Side-chain substitutions in an antibody Fv against a YdhG-like protein

The surface covered by this antibody Fv lay across helices, loops and a short stretch of strand on a YdhG-like domain-containing protein from Alphaproteobacteria. It mixed nonpolar side chains with acidic and basic ones. Every structure and every effect on binding described here was computed, and none was measured.

Target sequence: MSDVQAYLDALPSVTRDSIDALRSIVKAAGPDLHESIKWNAPSFALDCEDRITLGVERKGGVRAVLHRGSKRVEDHFTFDDPDGLAKWPSPDRGVLIFADASAVNANRQSLKILFTRWLEATH

Starting design: VH: DVKLVESGGGLVKLGGSLKLSCAASGFEFLLYSMSWVRQTPEKRLELVATIGVSGNNAYHPDTMKGRFTISRDNAKNTLYLQMSSLKSEDTALYYCARVSLFRGLAMDYWGQGTTLTVSS VL: DVVMTQTPLSLPVSLGDPASISCRSSQSVVNKNGINFLHWYLQKPGQSPKLLIYKASNRASGVPDKFSGSGSGTDFTLKISRVEAEDQGVYFCSQSLQLPYTFGGGTKLEIK

Folding the sequences together gives this model.
């Protein structure tokens, strides 16, 4: 049993459905991403750099975090989020929050495009 | 099966214009950056242009800048190259190529190419 | 632009012998994580180029294990352990770390 499978098996079913919906979209955007448990949640890496990390919200719901890994990167990075799908506490860190799997799936195509653009921008 | 089929090549006078197309099938076009690469009569390979998945992030080498414009239509799974102010050194076989992010931006599939001949 | 220099330009080999092709870049093509953005393509006579090796040492799908890539930074080698007639063609190295992506001048491998 993989660490990711063990993580999923430990979730309440509603939360698992929401995380699996996000995982499905990330995998569609980047089929060759390496998935592992980082920061106690599924994390997806491009060339050994984690770029998208999922999570569970304290009050219910789930999140996806767009980021450039654990090491600080000093540059003039910019990224456009024209549909406002994420909140951006910094130019290279975006946080998307969803109440449930229905909210995730309602944004499926927009999320796939956003994630694909993120992976392209941060390779 | 991944297929890339270029079209639109031909004989064009110096200073003329031409638009190349590349029809893509057998893969999810939206997930891949795409490039135009040409092979000169001396058999050298040169990047002509490359474009990101959304079509908003295009790059043209300086020697092509202002004369060539790459674009894509994700609804039609088609890549384009608009060429203008054509010079004799633009005579080449033009390939459409799929760029794989996960293979380090290697061009993992190429079409058969379409020939542009620029006559004086 | 990153200049890619291949040696030799012409490589006649006897059937069944090993072959080795060198590619040198004018600048490093390795990123901060040790990933080499160096690729090898084979263009057989009358065909378009096909990806052979990506990221210096990874074989593309369907590529026999007689092909191996090695090297890092600026110096890279493609080896063919046993050359067959179907391996004839022009081999190109290419870098994708910096735009524009650039290609070597090619190495023509022929059975002598």
């Amino acid at each position: 049993m993989s660490d990711v499978q063990a993580y999923l098996d430990a979730l309440p079913s509603v939360t698992r459905d929401s995380i699996d919906a996000l995982r499905s979209i990330v995998k569609a955007a980047g089929p060759d991403l390496h998935e592992s448990i980082k920061w106690n949640a599924p994390s997806f890496a491009l060339d050994c750099e984690d770029r998208i990390t999922l999570g569970v919200e304290r009050k219910g719901g789930v999140r996806a975090v767009l980021h450039r890994g654990s090491k600080r990167v000093e540059d003039h990075f910019t990224f456009d989020d024209p549909d406002g799908l994420a909140k951006w506490p910094s130019p290279d860190r975006g946080v998307l929050i969803f109440a449930d799997a229905s909210a995730v799936n309602a944004n499926r195509q927009s999320l796939k495009i956003l994630f694909t653009r993120w992976l392209e921008a941060t390779h | 099966d991944v297929k890339l089929v270029e079209s639109g090549g031909g004989l064009v006078k110096l200073g003329g214009s031409l638009k190349l197309s590349c029809a893509a099938s057998g893969f999810e076009f939206l997930l891949y950056s795409m490039s135009w690469v040409r092979q000169t009569p001396e058999k050298r390979l040169e990047l002509v242009a490359t474009i990101g998945v959304s079509g908003n992030n295009a790059y043209h080498p300086d020697t092509m800048k202002g004369r060539f414009t790459i674009s894509r239509d994700n609804a039609k799974n088609t890549l384009y190259l608009q060429m203008s102010s054509l010079k004799s050194e633009d005579t080449a076989l033009y390939y459409c190529a799929r760029v794989s992010l996960f293979r380090g931006l290697a061009m993992d599939y190429w079409g058969q190419g379409t020939t542009l001949t620029v006559s004086s | 632009d990153v200049v890619m220099t291949q040696t030799p330009l012409s490589l006649p080999v006897s059937l069944g012998d090993p072959a080795s092709i060198s590619c040198r870049s004018s600048q490093s093509v390795v990123n901060k994580n040790g990933i080499n953005f160096l690729h090898w393509y084979l263009q057989k006579p009358g065909q378009s180029p096909k990806l052979l090796i990506y990221k210096a040492s990874n074989r593309a799908s369907g590529v026999p294990d007689k092909f191996s890539g090695s090297g890092s930074g600026t110096d890279f080698t493609l080896k063919i352990s046993r050359v067959e007639a179907e391996d004839q063609g022009v081999y190109f190295c290419s870098q994708s770390l910096q735009l524009p992506y650039t290609f070597g001048g090619g190495t023509k491998l022929e059975i002598k």

Numbering is sequential along each chain. Binder residues are marked VH or VL, and unmarked residues belong to the target. At the start, CDR-H1 and CDR-H2 met the helical stretch from Lys112 to Glu120, CDR-H3 lay against Leu33, Leu46, Leu119 and their neighbours, and VL reached Asp47 and Glu49. Each round was built on and compared with the reference, meaning the best design up to that point.

1. VH p.Phe102Thr was predicted to improve binding greatly. The CDR-H3 phenylalanine had rested on Gly30, Asp32, Leu33 and Leu46. Threonine sat against Gly30, Pro31 and Leu33 and formed a hydrogen bond to the Pro31 backbone. Elsewhere, VH Asn57 gained a hydrogen bond to Glu120, and VH Ser54 lost its packing against Arg117. A loop with exposed backbone probably suited a small hydroxyl-bearing side chain better than a bulky ring. This design became the reference.

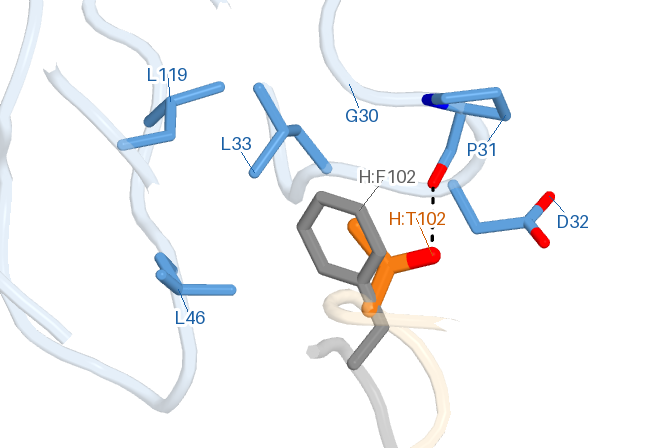
VH p.Phe102Thr is shown near Gly30, Pro31, Asp32, Leu33 and Leu46, with the old side chain gray, the new one orange and target residues blue. Dashes in these pictures mark polar contacts in a single prediction; the description keeps to bonds found in a majority of the models.

2. With VH p.Gly52Tyr, the Fv was predicted to bind worse, and the reference stood. The CDR-H2 glycine had only grazed Glu120. Tyrosine lay against that residue, but the hydrogen bond from VH Asn57 to Glu120 disappeared, as did a contact between VL Asn33 and Cys48. Making room for the ring may have shifted the Fv enough to cost more than the new contact supplied.

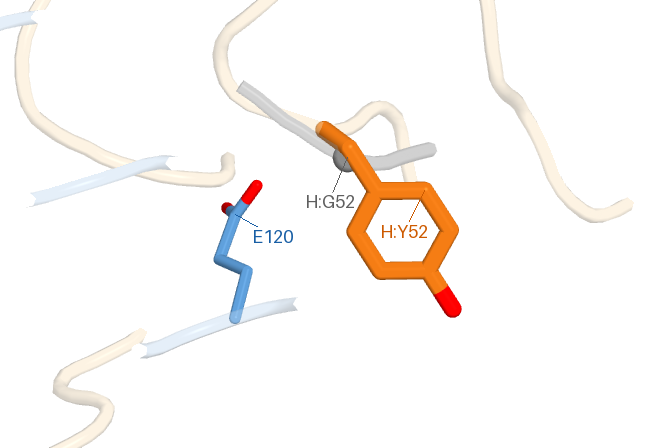
VH p.Gly52Tyr is shown beside Glu120.

3. VL p.Asn31Gln scored far below the reference and was dropped. This CDR-L1 asparagine had made only marginal contact with Asp47, and glutamine offered the same amide on a side chain one carbon longer. The variant could not be placed reliably on the target, and the contacts did not explain so large an effect.

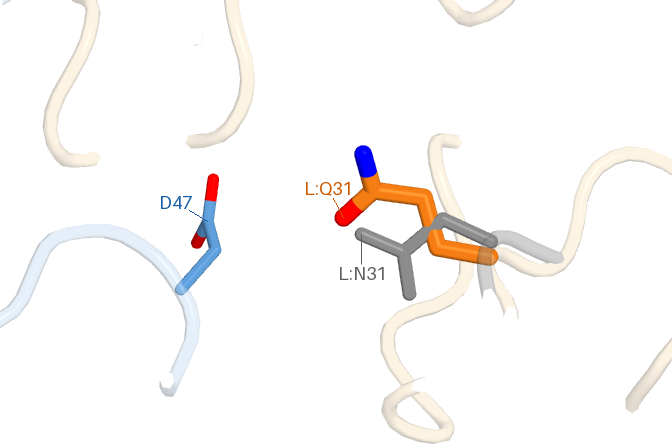
VL p.Asn31Gln is laid onto the earlier design's pose, next to Asp47.

4. The pair VH p.Leu31Thr + VH p.Val53Tyr was expected to hurt badly and was not kept. In the reference, VH Leu31 of CDR-H1 leaned on Lys112, while VH Val53 of CDR-H2 fitted against Thr116, Arg117 and Glu120 and made a backbone hydrogen bond to Glu120. No trustworthy pose emerged for the variant. Threonine may have offered too little nonpolar surface, or tyrosine may have crowded the helix, but their effects could not be separated.

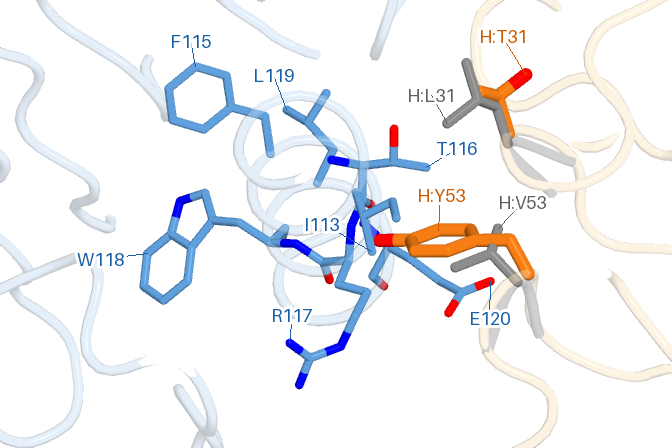
VH p.Leu31Thr + VH p.Val53Tyr is overlaid on the earlier design's pose, near Ile113, Thr116, Arg117 and Glu120.

5. On its own, VH p.Leu31Gln was predicted to impair binding severely, so leucine stayed. The position of the bound Fv was again uncertain, leaving no new contacts to inspect. Lysine has a long hydrocarbon stem beneath its charge, and leucine plausibly suited that part of Lys112 better than a polar amide did.

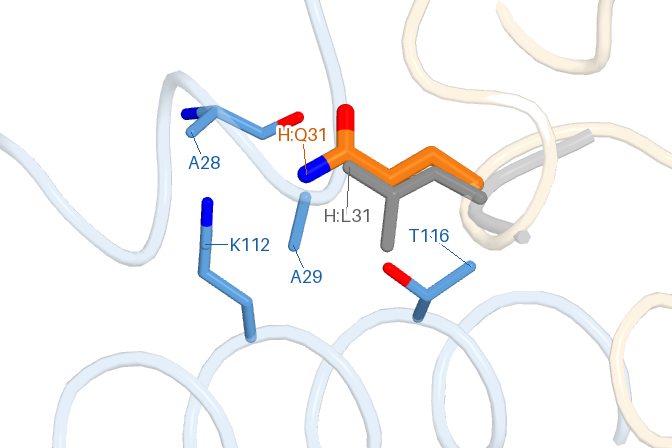
VH p.Leu31Gln is placed on the earlier design's pose, among Ala28, Ala29, Lys112 and Thr116.

6. VH p.Leu30Met left predicted binding about the same. Both leucine and methionine lay against Ile113 from this CDR-H1 position. Exchanging one medium-sized nonpolar side chain for another apparently preserved the contact without adding anything useful, and the reference was unchanged.

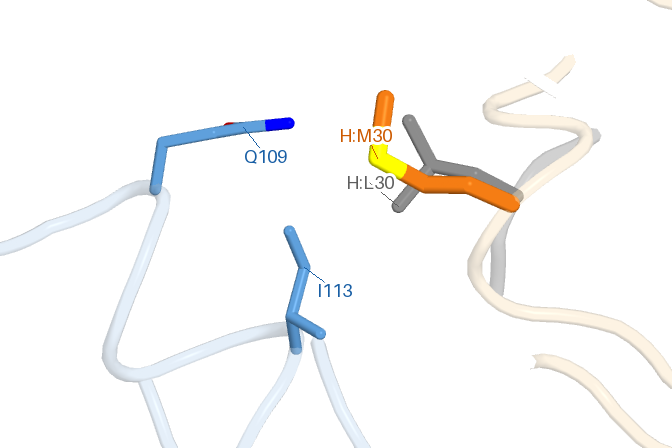
VH p.Leu30Met is shown with Gln109 and Ile113.

7. The design carrying VL p.Ile35Leu was predicted to bind more tightly and became the reference. Isoleucine in CDR-L1 had rested against Asp47, and leucine kept that contact while also reaching Cys48. The two side chains are isomers, so the gain probably came from shape: moving the branch one carbon away from the backbone may have allowed a closer fit.

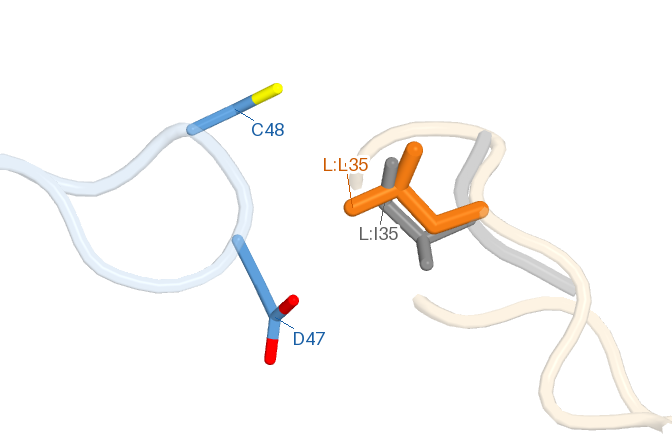
VL p.Ile35Leu is shown next to Asp47 and Cys48.

8. VH p.Leu105Arg scored about level with the reference and was not adopted. By this stage the CDR-H3 leucine only brushed His123, whereas the longer arginine lay against it. Arginine found no salt bridge, and any benefit from the added contact may have been offset by the cost of restraining a flexible, charged side chain.

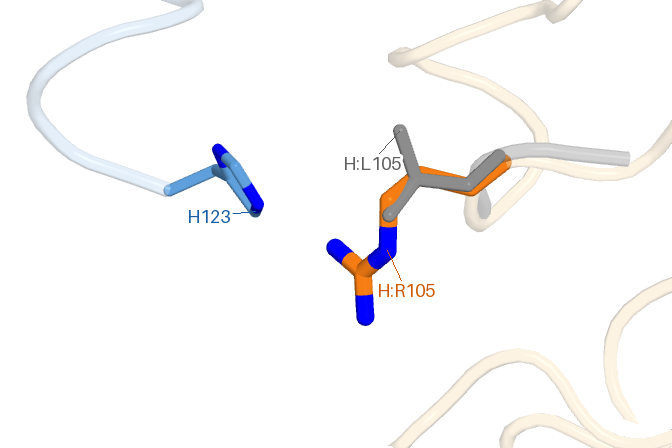
VH p.Leu105Arg is shown beside His123.

9. VH p.Glu28Gln was expected to hurt, and glutamate was retained. From CDR-H1, it had formed a salt bridge with Lys112, while glutamine made only glancing contact with Gln109 and Lys112. Because these two side chains are almost the same size and shape, the comparison pointed to the negative charge as the useful feature.

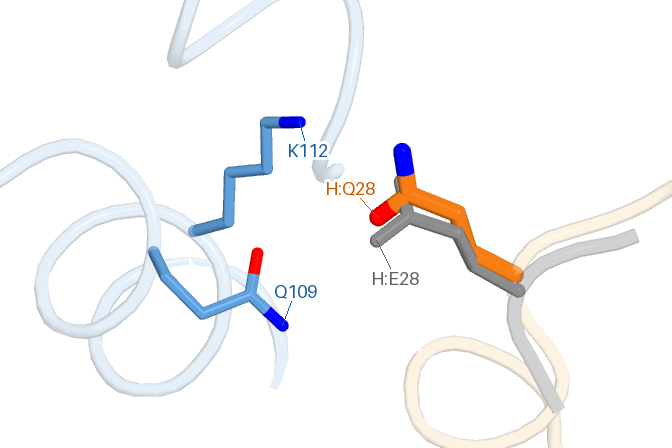
VH p.Glu28Gln is shown with Gln109 and Lys112.

10. Together, VH p.Leu30Glu + VH p.Gly52Lys were predicted to improve binding, and both entered the reference. VH Glu30 kept the contact with Ile113 and added a hydrogen bond to Gln109, which also gained one from VH Glu28. VH Lys52 settled against Glu120, which glycine had scarcely reached. Glutamate may have served as both a packing stem and a polar tip. Lysine, flexible and positive, may have suited the acidic site better than tyrosine had, although no salt bridge appeared. Neither substitution was tried alone, so the credit belonged to the pair.

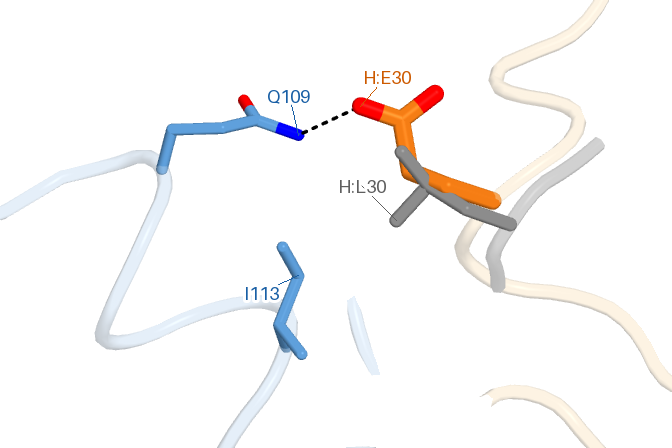
VH p.Leu30Glu is shown near Gln109 and Ile113.

11. After VH p.Ser54Leu + VH p.Leu101Tyr, the Fv was predicted to bind much more weakly, and both were discarded. VH Ser54 in CDR-H2 had hardly met Arg117, but VH Leu101 in CDR-H3 had been nestled among Leu46, Leu119, Glu120 and His123. The variant had no dependable pose. Tyrosine might have been too large for that partly nonpolar site, though the new leucine could also have been responsible.

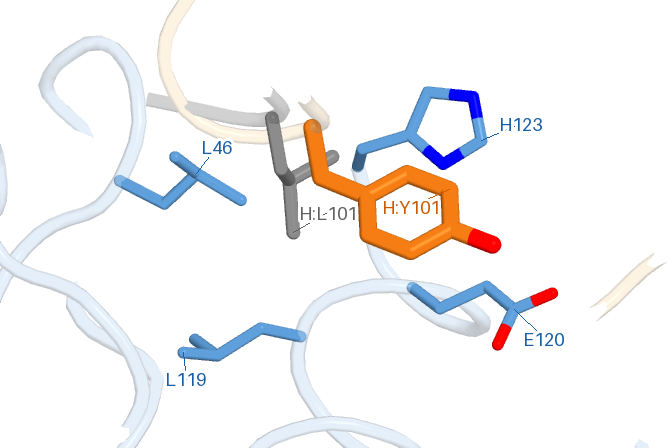
VH p.Leu101Tyr is shown among Leu46, Leu119, Glu120 and His123.

12. VH p.Glu28Met scored far below the reference and was rejected. Methionine still lay along Lys112, but the salt bridge and the hydrogen bond to Gln109 were gone, and VH Leu31 lost its contact with Thr116. As with glutamine in round 9, a neutral side chain seemed unable to stand in for the carboxylate.

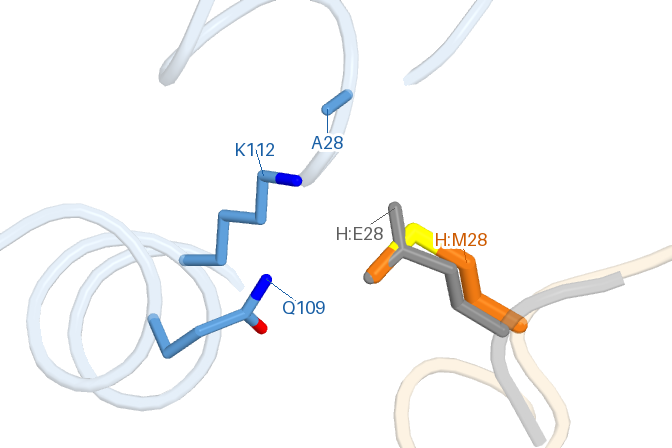
VH p.Glu28Met is shown with Ala28, Gln109 and Lys112.

13. The combination VH p.Leu31Ala + VL p.Leu35Phe was predicted to impair binding greatly, leaving the reference in place. VH Leu31 now spanned Lys112, Ile113 and Thr116, and VL Leu35 rested on Asp47. The altered Fv could not be positioned with confidence. Alanine may have left a gap against the helix, and phenylalanine may have been too bulky beside Asp47, but neither effect was isolated.

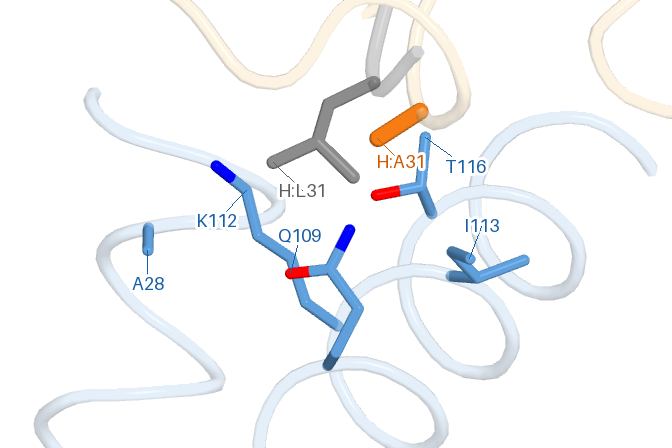
VH p.Leu31Ala is shown near Lys112, Ile113 and Thr116.

14. With VH p.Leu31Tyr, the design was predicted to bind far worse and was set aside. Tyrosine kept the contacts with Lys112 and Ile113 but not with Thr116. VH Glu28 and VH Glu30 both lost their hydrogen bonds to Gln109, and VH Glu30 also came away from Ile113. The larger ring seemed to have displaced its CDR-H1 neighbours from the helix.

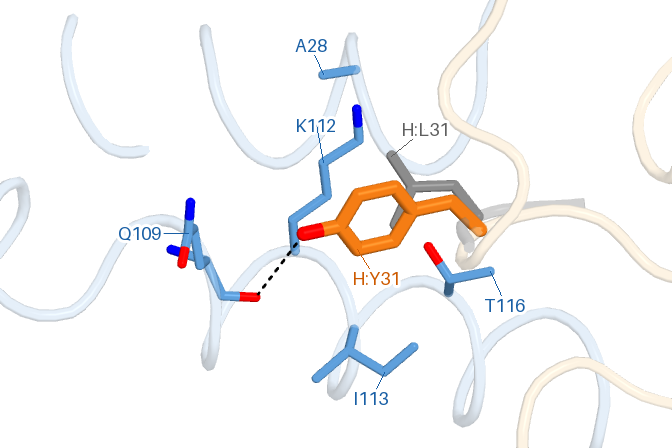
VH p.Leu31Tyr is shown with Gln109, Lys112, Ile113 and Thr116.

15. VH p.Ser33Ala was expected to make little difference, and serine remained. Its hydroxyl in CDR-H1 had formed a hydrogen bond to Glu120, whereas alanine barely reached that residue. The bond apparently contributed little overall, perhaps because water could satisfy the glutamate about as well.

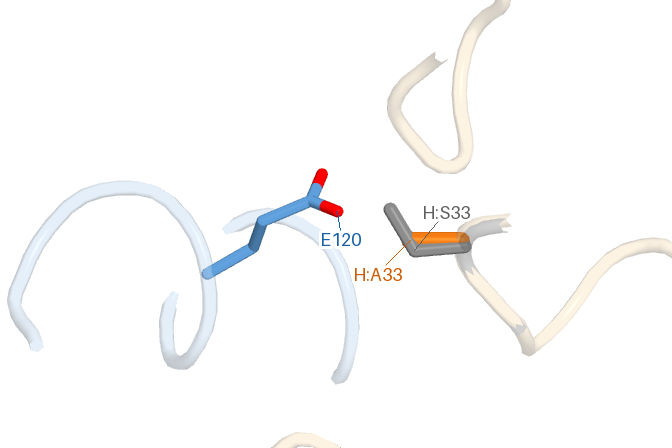
VH p.Ser33Ala is shown beside Glu120.

The best design overall was the reference established in round 10, carrying VH p.Leu30Glu + VH p.Gly52Lys + VH p.Phe102Thr + VL p.Ile35Leu. It was predicted to bind far better than the starting design, and its interface was modelled with moderate confidence.

Final design: VH: DVKLVESGGGLVKLGGSLKLSCAASGFEFELYSMSWVRQTPEKRLELVATIKVSGNNAYHPDTMKGRFTISRDNAKNTLYLQMSSLKSEDTALYYCARVSLTRGLAMDYWGQGTTLTVSS VL: DVVMTQTPLSLPVSLGDPASISCRSSQSVVNKNGLNFLHWYLQKPGQSPKLLIYKASNRASGVPDKFSGSGSGTDFTLKISRVEAEDQGVYFCSQSLQLPYTFGGGTKLEIK

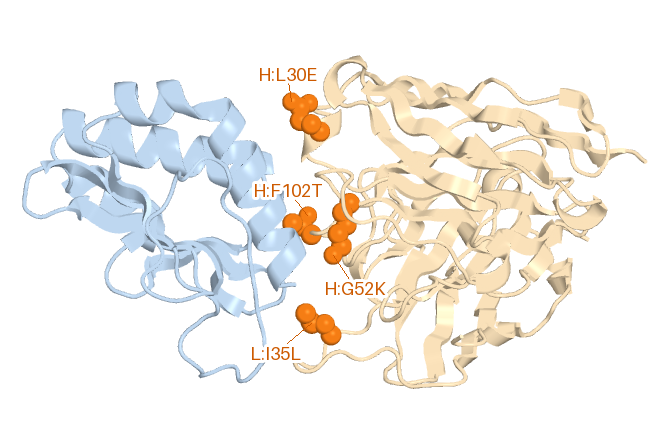
The whole final complex is shown with the target pale blue, the binder pale orange and the side chains that differ from the start as orange spheres.

Along the target's helix, the predictions favored a negative charge at VH 28, facing Lys112 and Gln109, and leucine at VH 31, against Lys112, Ile113 and Thr116. Glutamate at VH 30 and lysine at VH 52 were favored as a pair. At the target's loops, the preference was for a small hydrogen-bonding threonine at VH 102, beside the Pro31 backbone, and for leucine over isoleucine at VL 35, beside Asp47.

The modelled interface also included aliphatic packing by VH Val53 and VH Leu101, salt bridges from VH Arg103 to Asp32 and from VL Lys55 to Asp47, and hydrogen bonds from VL Asn33 to Asp47 and Glu49, although none of these binder residues was varied alone. VH 33 and VH 105 each tolerated the one alternative tried. The predictions argued against neutralizing VH Glu28, replacing VH Leu31 with a polar or aromatic residue, lengthening VL Asn31 and placing tyrosine at VH 52. Every variant that introduced an aromatic ring scored below its reference, though several carried a second substitution, so close fit and well-placed polar groups appeared to matter more on this surface than added bulk.